Q: The target is an archaeal pyridoxamine 5'-phosphate oxidase N-terminal domain-containing protein: MDSKIIKLFEEPNLVFIATIMKDGSPQLSPVWADFKDEHVLVNTAEGRIKHKNVLRDPRVAISVVNHNNPLDMTTIRGKVIDIIPDYEYKHANKLTKKYMGKEKYPFKQPGEKRIIFKILPEKVFVLPKLKMNQDC

The starting binder is a nanobody: EVQLVESGGGLVQPGRSLTLSCAASGFNVGIFAMGWYRQAPGKQRELVAAILGGITNYADSVKGRFTISRDNAKNSIYLQMNSLRPEDTALYYCAAKAAPDSGVFYWGQGTQVTVSS

Folding the sequences together gives this model.
């Protein structure tokens, strides 16, 4: 994975995930995510629509957008290859520090179980200006 | 602490304009879902406009008249309300959903907008 693309996931940038509904239509939602060991890690909760969708069909698309320059973005097609419990809110806390500067995830809800989608990238796309000089 | 403070409400005549402001603290407005909601007397709170990462969304009743915007340097969002109607009369709330995959919202105290002759 190109180090510039990894940096987009390491910075507190907006991430969107597309999943496939039962009828084949796309479902798009914003998420918190990071990148580790060649995988995109998306934090969510058990029972969300995106959770039900990936259990049925693991194919996903991800967009990460630089909040300081929205033309600086990357899209990824891939698959959820594992769904990992977020024990002790370890991943949620890491993301809270990245996105909010706080040490602990402040949005705990009774009975909610946080989970992590481990996503294997299969196709990675960047805008042409990240891959080439301007032609104009 | 997360705080949202609205300002800019008031009494205006139909057809006039008003700008609402919401100053946020405790988080960065540029990377969080934010919006304006309103509640008229005896009605449920309804979404007016939302902004996330440069993407905006509006209630059908305000499309073409209202514009939501963001100023990252002031950590604030705004609602420009043009061509105001009596049915726009409501208490307007600034809201933020700081974690997009959570059920938790932060709310301001609200600012009253009254559109009346």
């Amino acid at each position: 994975m190109d180090s510039k693309i990894i940096k987009l996931f390491e910075e507190p940038n907006l991430v969107f995930i597309a999943t496939i509904m039962k009828d084949g239509s796309p479902q798009l939602s914003p998420v918190w995510a990071d990148f580790k060991d060649e995988h995109v890690l998306v934090n969510t909760a058990e029972g969300r629509i995106k959770h039900k969708n990936v259990l049925r069909d693991p194919r996903v698309a991800i967009s990460v957008v630089n909040h300081n320059n929205p033309l600086d973005m990357t899209t990824i097609r891939g698959k959820v290859i594992d769904i990992i419990p977020d024990y002790e809110y370890k991943h949620a806390n890491k993301l809270t520090k990245k996105y909010m500067g706080k040490e602990k995830y402040p949005f705990k809800q009774p009975g909610e179980k946080r989970i992590i989608f481990k996503i294997l990238p299969e196709k990675v796309f960047v805008l042409p200006k990240l891959k080439m000089n301007q032609d104009c | 602490e997360v705080q949202l403070v609205e300002s800019g409400g008031g009494l205006v005549q139909p057809g006039r304009s008003l700008t609402l402001s919401c100053a946020a603290s405790g988080f960065n407005v540029g990377i969080f879902a934010m919006g304006w909601y309103r509640q008229a007397p005896g009605k449920q709170r309804e979404l007016v406009a939302a902004i996330l990462g440069g993407i905006t969304n509006y209630a059908d009743s305000v499309k073409g008249r209202f514009t939501i915007s963001r100023d990252n340097a002031k950590n604030s969002i705004y609602l420009q309300m043009n061509s105001l109607r009596p049915e726009d009369t409501a208490l307007y709330y600034c809201a933020a959903k700081a974690a997009p995959d959570s059920g938790v919202f932060y709310w301001g105290q609200g600012t009253q907008v009254t559109v009346s002759s």

Both are numbered sequentially, with no antibody scheme. Where is the site?

A: It includes the target's hydrophobic Leu14, Phe16, Pro30, Trp32, Met100 and Phe107, polar Thr44 and His67, and positively charged Arg48, Lys50 and Arg114. All structures and binding effects here are computed, not measured, and may be mistaken.

Q: Each round edits the best design so far, the template. Would V104P raise or lower binding relative to the start?

A: Neither; predicted binding is about the same, so the template stays. The start has no reliable pose. Pro104, in the binder's CDR3 loop, rests against target Phe107, but that brings no evident gain.

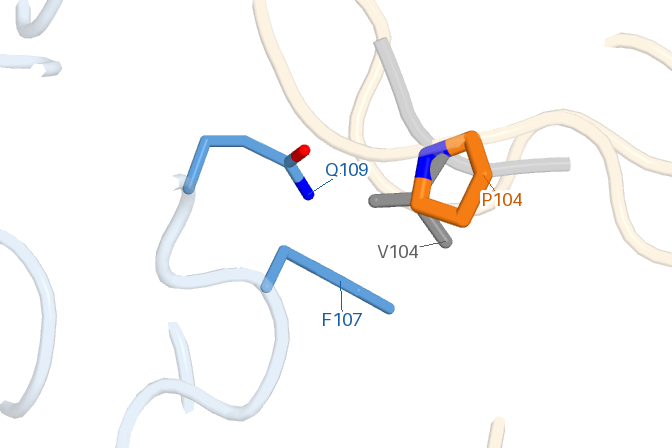
V104P near target Phe107 and Gln109, with the old side chain gray, the new one orange and target residues blue. Each close-up shows one of several predicted models, with close polar atoms joined by dashes; the discussion ignores those that don't recur across predictions.

Q: Can I31L+T56I+A98G+V104Y be regarded as beneficial?

A: Yes, predicted binding improves, and this becomes the template. A defined pose emerges, with Leu31 in CDR1 against target Pro12 and His67. Binder Tyr104 lies against target Phe107, plausibly a favorable pairing of rings, and Gly98 grazes the same residue. Ile56 in CDR2 makes no lasting contact. No single replacement can take the credit.

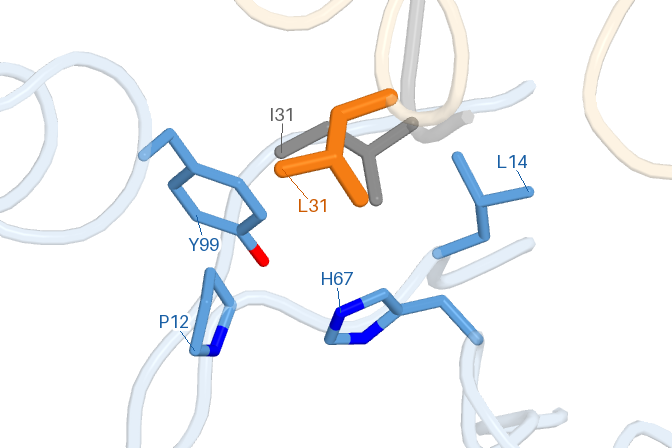
I31L near target Pro12, Leu14, His67 and Tyr99.

Q: What happens to affinity with F105Y?

A: Predicted affinity holds steady, and the template keeps Phe105. Neither ring contacts the target consistently, so the added hydroxyl probably has no partner there.

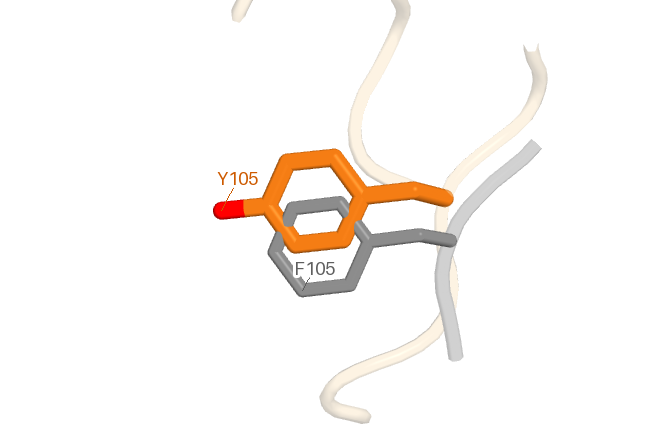
F105Y, with no target residue near enough to draw.

Q: Does G53I+P100Y+Y104N+Y106I reduce binding?

A: Yes, predicted binding drops sharply, and no clear pose remains. In the template, Pro100 sits against target Pro30, Val31 and Trp32, both tyrosines meet target Phe107, and Gly53 brushes target Leu14. Enlarging the proline while removing two rings may spoil the fit, though the effects cannot be separated.

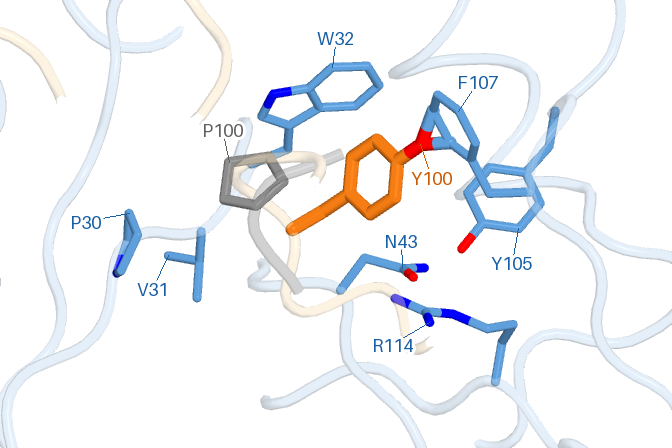
P100Y near target Pro30, Val31 and Trp32.

Q: Would D101Y be expected to raise or lower binding?

A: Lower it greatly, in the prediction. Binder Asp101 forms salt bridges with target Arg48, Lys50 and Arg114, and a hydrogen bond to target Thr44. With tyrosine the pose becomes uncertain, presumably because a bulky neutral ring cannot replace a small carboxylate among positive charges.

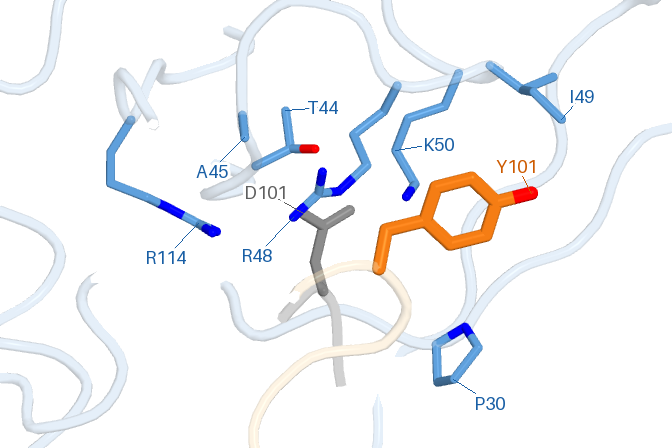
D101Y laid onto the template's pose, near target Thr44, Arg48, Lys50 and Arg114.

Q: Is S102T beneficial for engaging the target?

A: No, it is predicted to be detrimental on this template. Binder Ser102 only skims target Arg48, Tyr105 and Phe107, and threonine leaves no dependable pose. The extra methyl may not suit the loop as it sits here, but such light contacts cannot settle that.

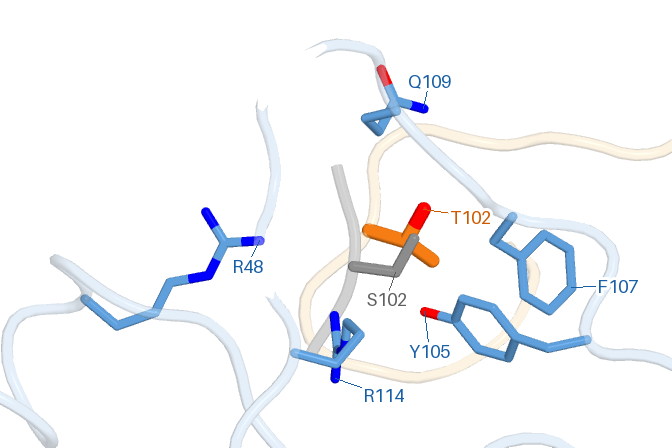
S102T near target Arg48, Tyr105 and Phe107.

Q: How does affinity respond to G53M+G98V+S102Y+Y106M?

A: Computed affinity falls, and the pose is unresolved. Three small binder residues that lightly touch the target all grow, while binder Tyr106 loses the ring that meets target Phe107. Crowding or lost packing could each contribute.

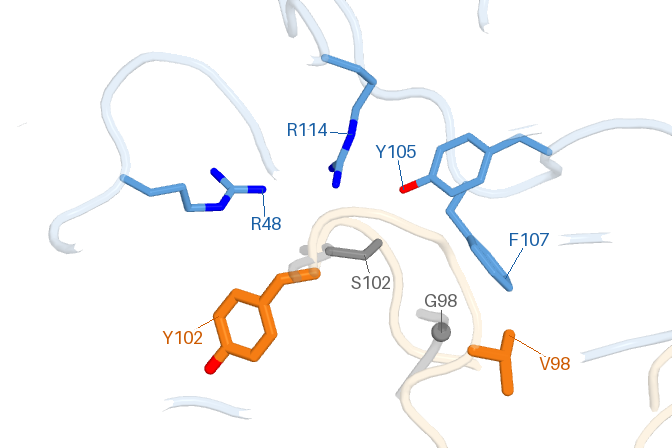
S102Y and G98V laid onto the template's pose, near target Arg48, Tyr105 and Phe107.

Q: Does K97L+Y104R weaken binding?

A: Yes, modelled binding weakens, with no convincing pose. Binder Lys97 has no regular target contact, whereas Tyr104 leans on target Phe107. Arginine gives up that ring and brings positive charge toward an already basic site, although losing the lysine might also matter.

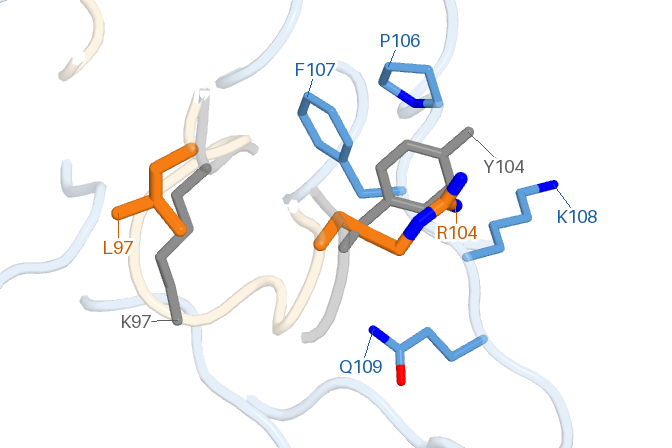
Y104R and K97L, with target Pro106, Phe107, Lys108 and Gln109.

Q: Would G98I+Y104I move binding up or down?

A: Far down, the prediction says. Binder Gly98 and Tyr104 both reach target Phe107, the glycine only just, and with two isoleucines no pose is trustworthy. Branched side chains may fit poorly around that ring, but this round cannot divide the blame.

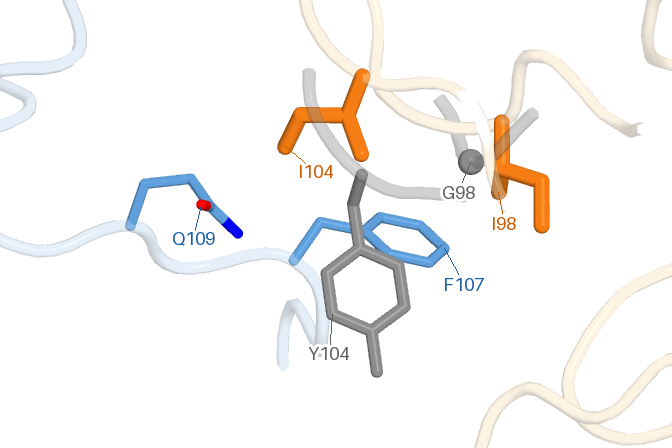
Y104I and G98I near target Phe107 and Gln109.

Q: Can A33E+G103N be counted as helpful?

A: Yes, the predicted gain is large, and this becomes the template. The contacts do not explain it. Binder position 33 has no persistent target contact before or after, and Asn103 loses glycine's faint touch on target Arg48 and Gln109. Loop shape or attraction between glutamate and the basic site might contribute, but neither replacement is tested alone.

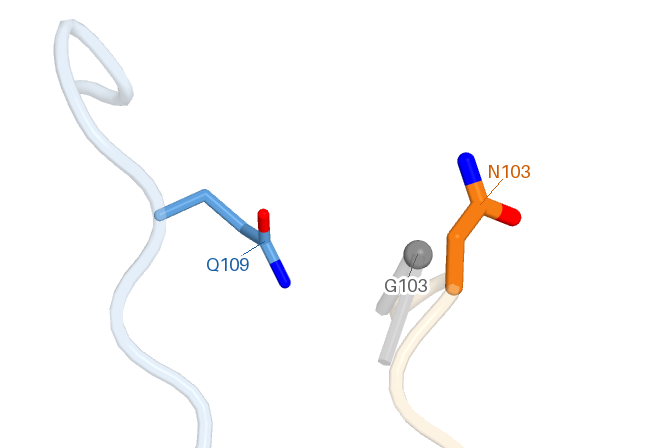
G103N near target Gln109.

Q: What happens to affinity when A99P+S102Y+Y104T+Y106F is introduced?

A: It is predicted to fall steeply, leaving no settled pose. Binder Ala99 nestles against target Trp32 and Phe107, and the other three residues also touch that phenylalanine, Ser102 only lightly. Changing them together probably disturbs the loop's fit around it.

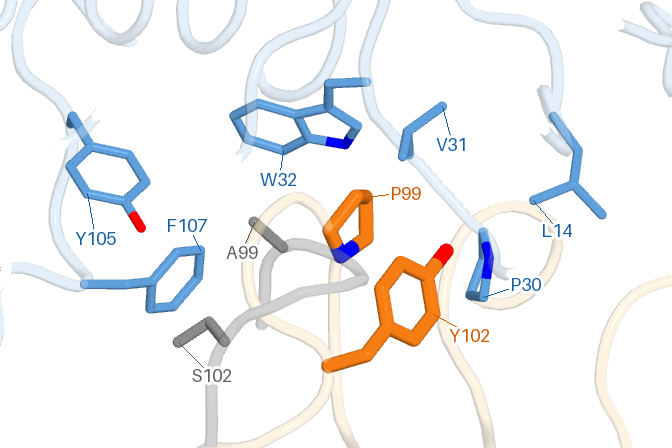
A99P and S102Y near target Trp32, Tyr105 and Phe107.

Q: Does G98I alone reduce binding?

A: Yes, severely in the model. Binder Gly98 scarcely reaches target Phe107, yet isoleucine leaves the pose undefined even with binder Tyr104 retained. The position seems to need glycine's small size or backbone freedom.

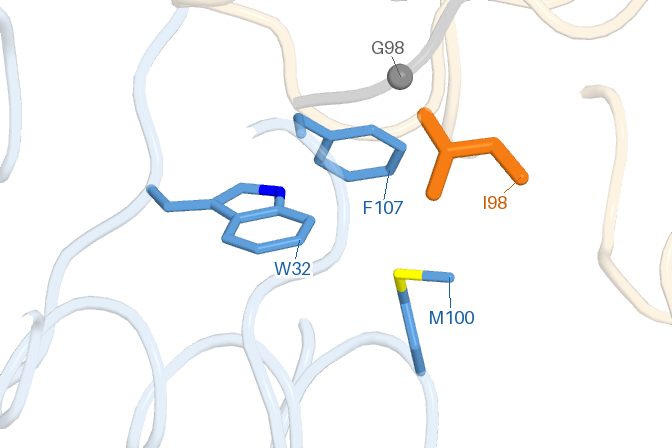
G98I near target Trp32, Met100 and Phe107.

Q: Should L31F+A99L+D101S+Y106L raise or lower binding?

A: It is expected to lower it greatly, and no firm pose survives. Serine removes the charge that pairs binder Asp101 with target Lys50 and Arg114, echoing D101Y. However, the other replacements alter residues that lie against target His67, Trp32 and Phe107, so the cause may be shared.

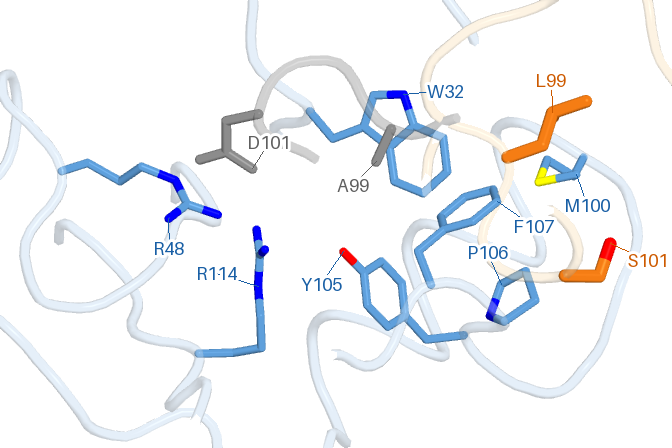
D101S and A99L laid onto the template's pose, near target Trp32, Arg48, Phe107 and Arg114.

Q: Is F32L beneficial?

A: No, it is predicted to be strongly detrimental. Phe32 in CDR1 presses against target Trp32 and Met100, while leucine gives no reliable pose. Both are hydrophobic, which suggests that the broad, flat ring matters.

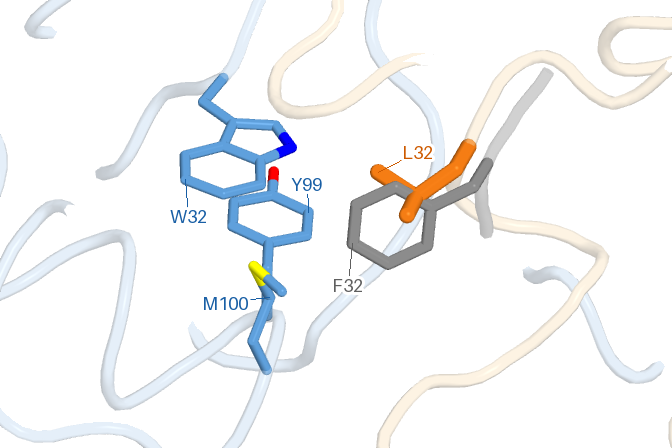
F32L near target Trp32, Tyr99 and Met100.

Q: What does G26I do to affinity?

A: Predicted affinity falls. Either residue at this CDR1 position just grazes target Met100 and Lys102, so the contacts offer no explanation. The backbone may prefer glycine.

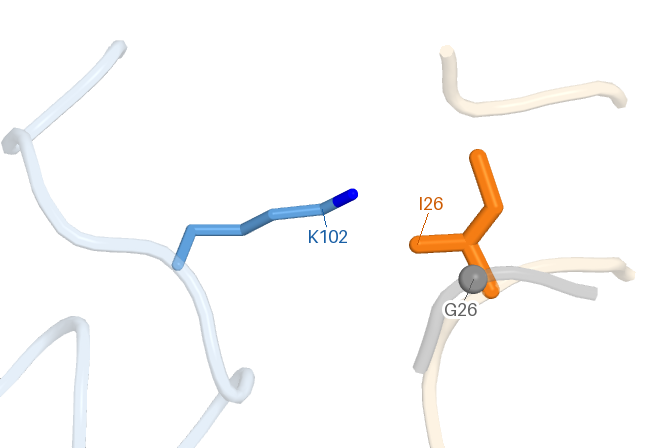
G26I near target Lys102.

Q: Does Y106E reduce binding?

A: Yes, the computed loss is large, and the pose becomes uncertain. Binder Tyr106 rests on target Phe107. Glutamate probably puts a charge against that nonpolar ring, so basic residues elsewhere in the site do not make acids welcome everywhere.

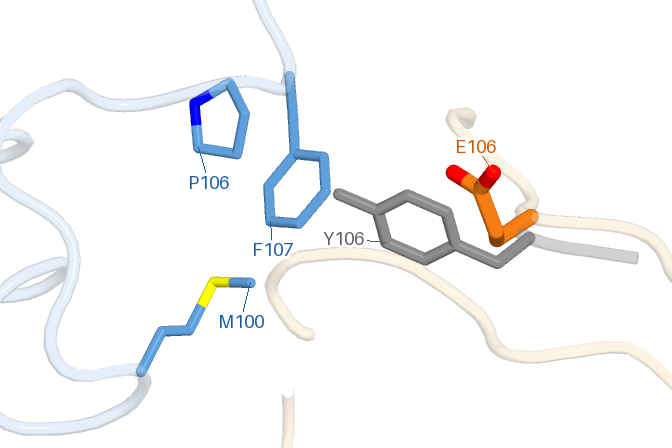
Y106E near target Met100, Pro106 and Phe107.

Q: On the present template, would S102T raise or lower binding?

A: Raise it, according to the prediction, and it is kept. Binder Ser102 merely brushes target Tyr105 and Phe107, whereas Thr102 packs against that phenylalanine, plausibly through its added methyl. The same replacement fares worse before A33E+G103N, so that pair may reposition the loop to accommodate it.

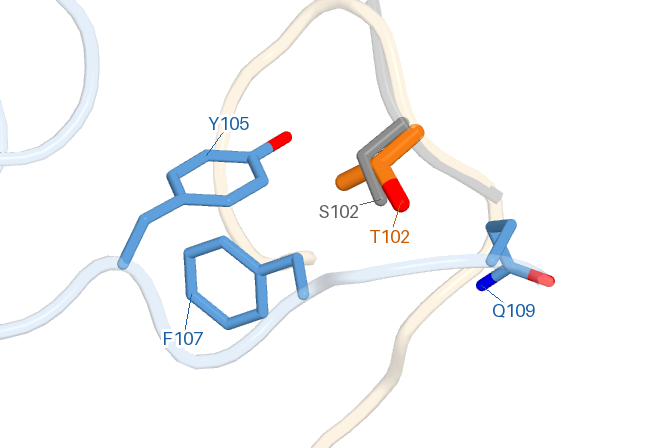
S102T near target Tyr105, Phe107 and Gln109.

Q: Which design is best overall?

A: The one carrying I31L+A33E+T56I+A98G+S102T+G103N+V104Y. Its predicted binding is far better than the start's, with moderate confidence in the modelled interface. Its sequence is: EVQLVESGGGLVQPGRSLTLSCAASGFNVGLFEMGWYRQAPGKQRELVAAILGGIINYADSVKGRFTISRDNAKNSIYLQMNSLRPEDTALYYCAAKGAPDTNYFYWGQGTQVTVSS

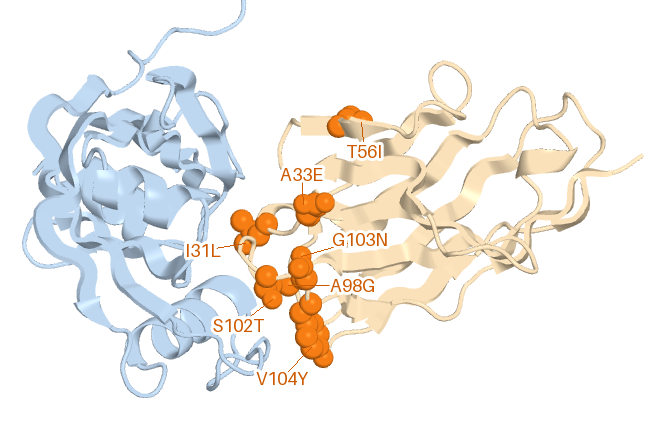
The final complex, with the target pale blue, the binder pale orange and side chains that differ from the start as orange spheres.

Q: What does this target want from a binder?

A: The predictions favor an aspartate at binder position 101, facing target Thr44, Arg48, Lys50 and Arg114. They favor compact Ala99 and Pro100 and aromatic Phe32 on the binder against target Trp32, and binder Tyr104 and Tyr106 around target Phe107. Binder Glu33 and Asn103 help as a pair for unclear reasons, and Thr102 is favored only with them present.

At the edges, binder Leu31 meets target Pro12, Asn13 and His67, and binder Asn28 hydrogen-bonds to that histidine. Binder Leu52 and Ile55 cover target Phe16, though neither is varied.

The predictions argue against bulk in place of binder Gly26 or Gly98, losing the rings at 32 or 106, and giving up the acidic side chain at 101.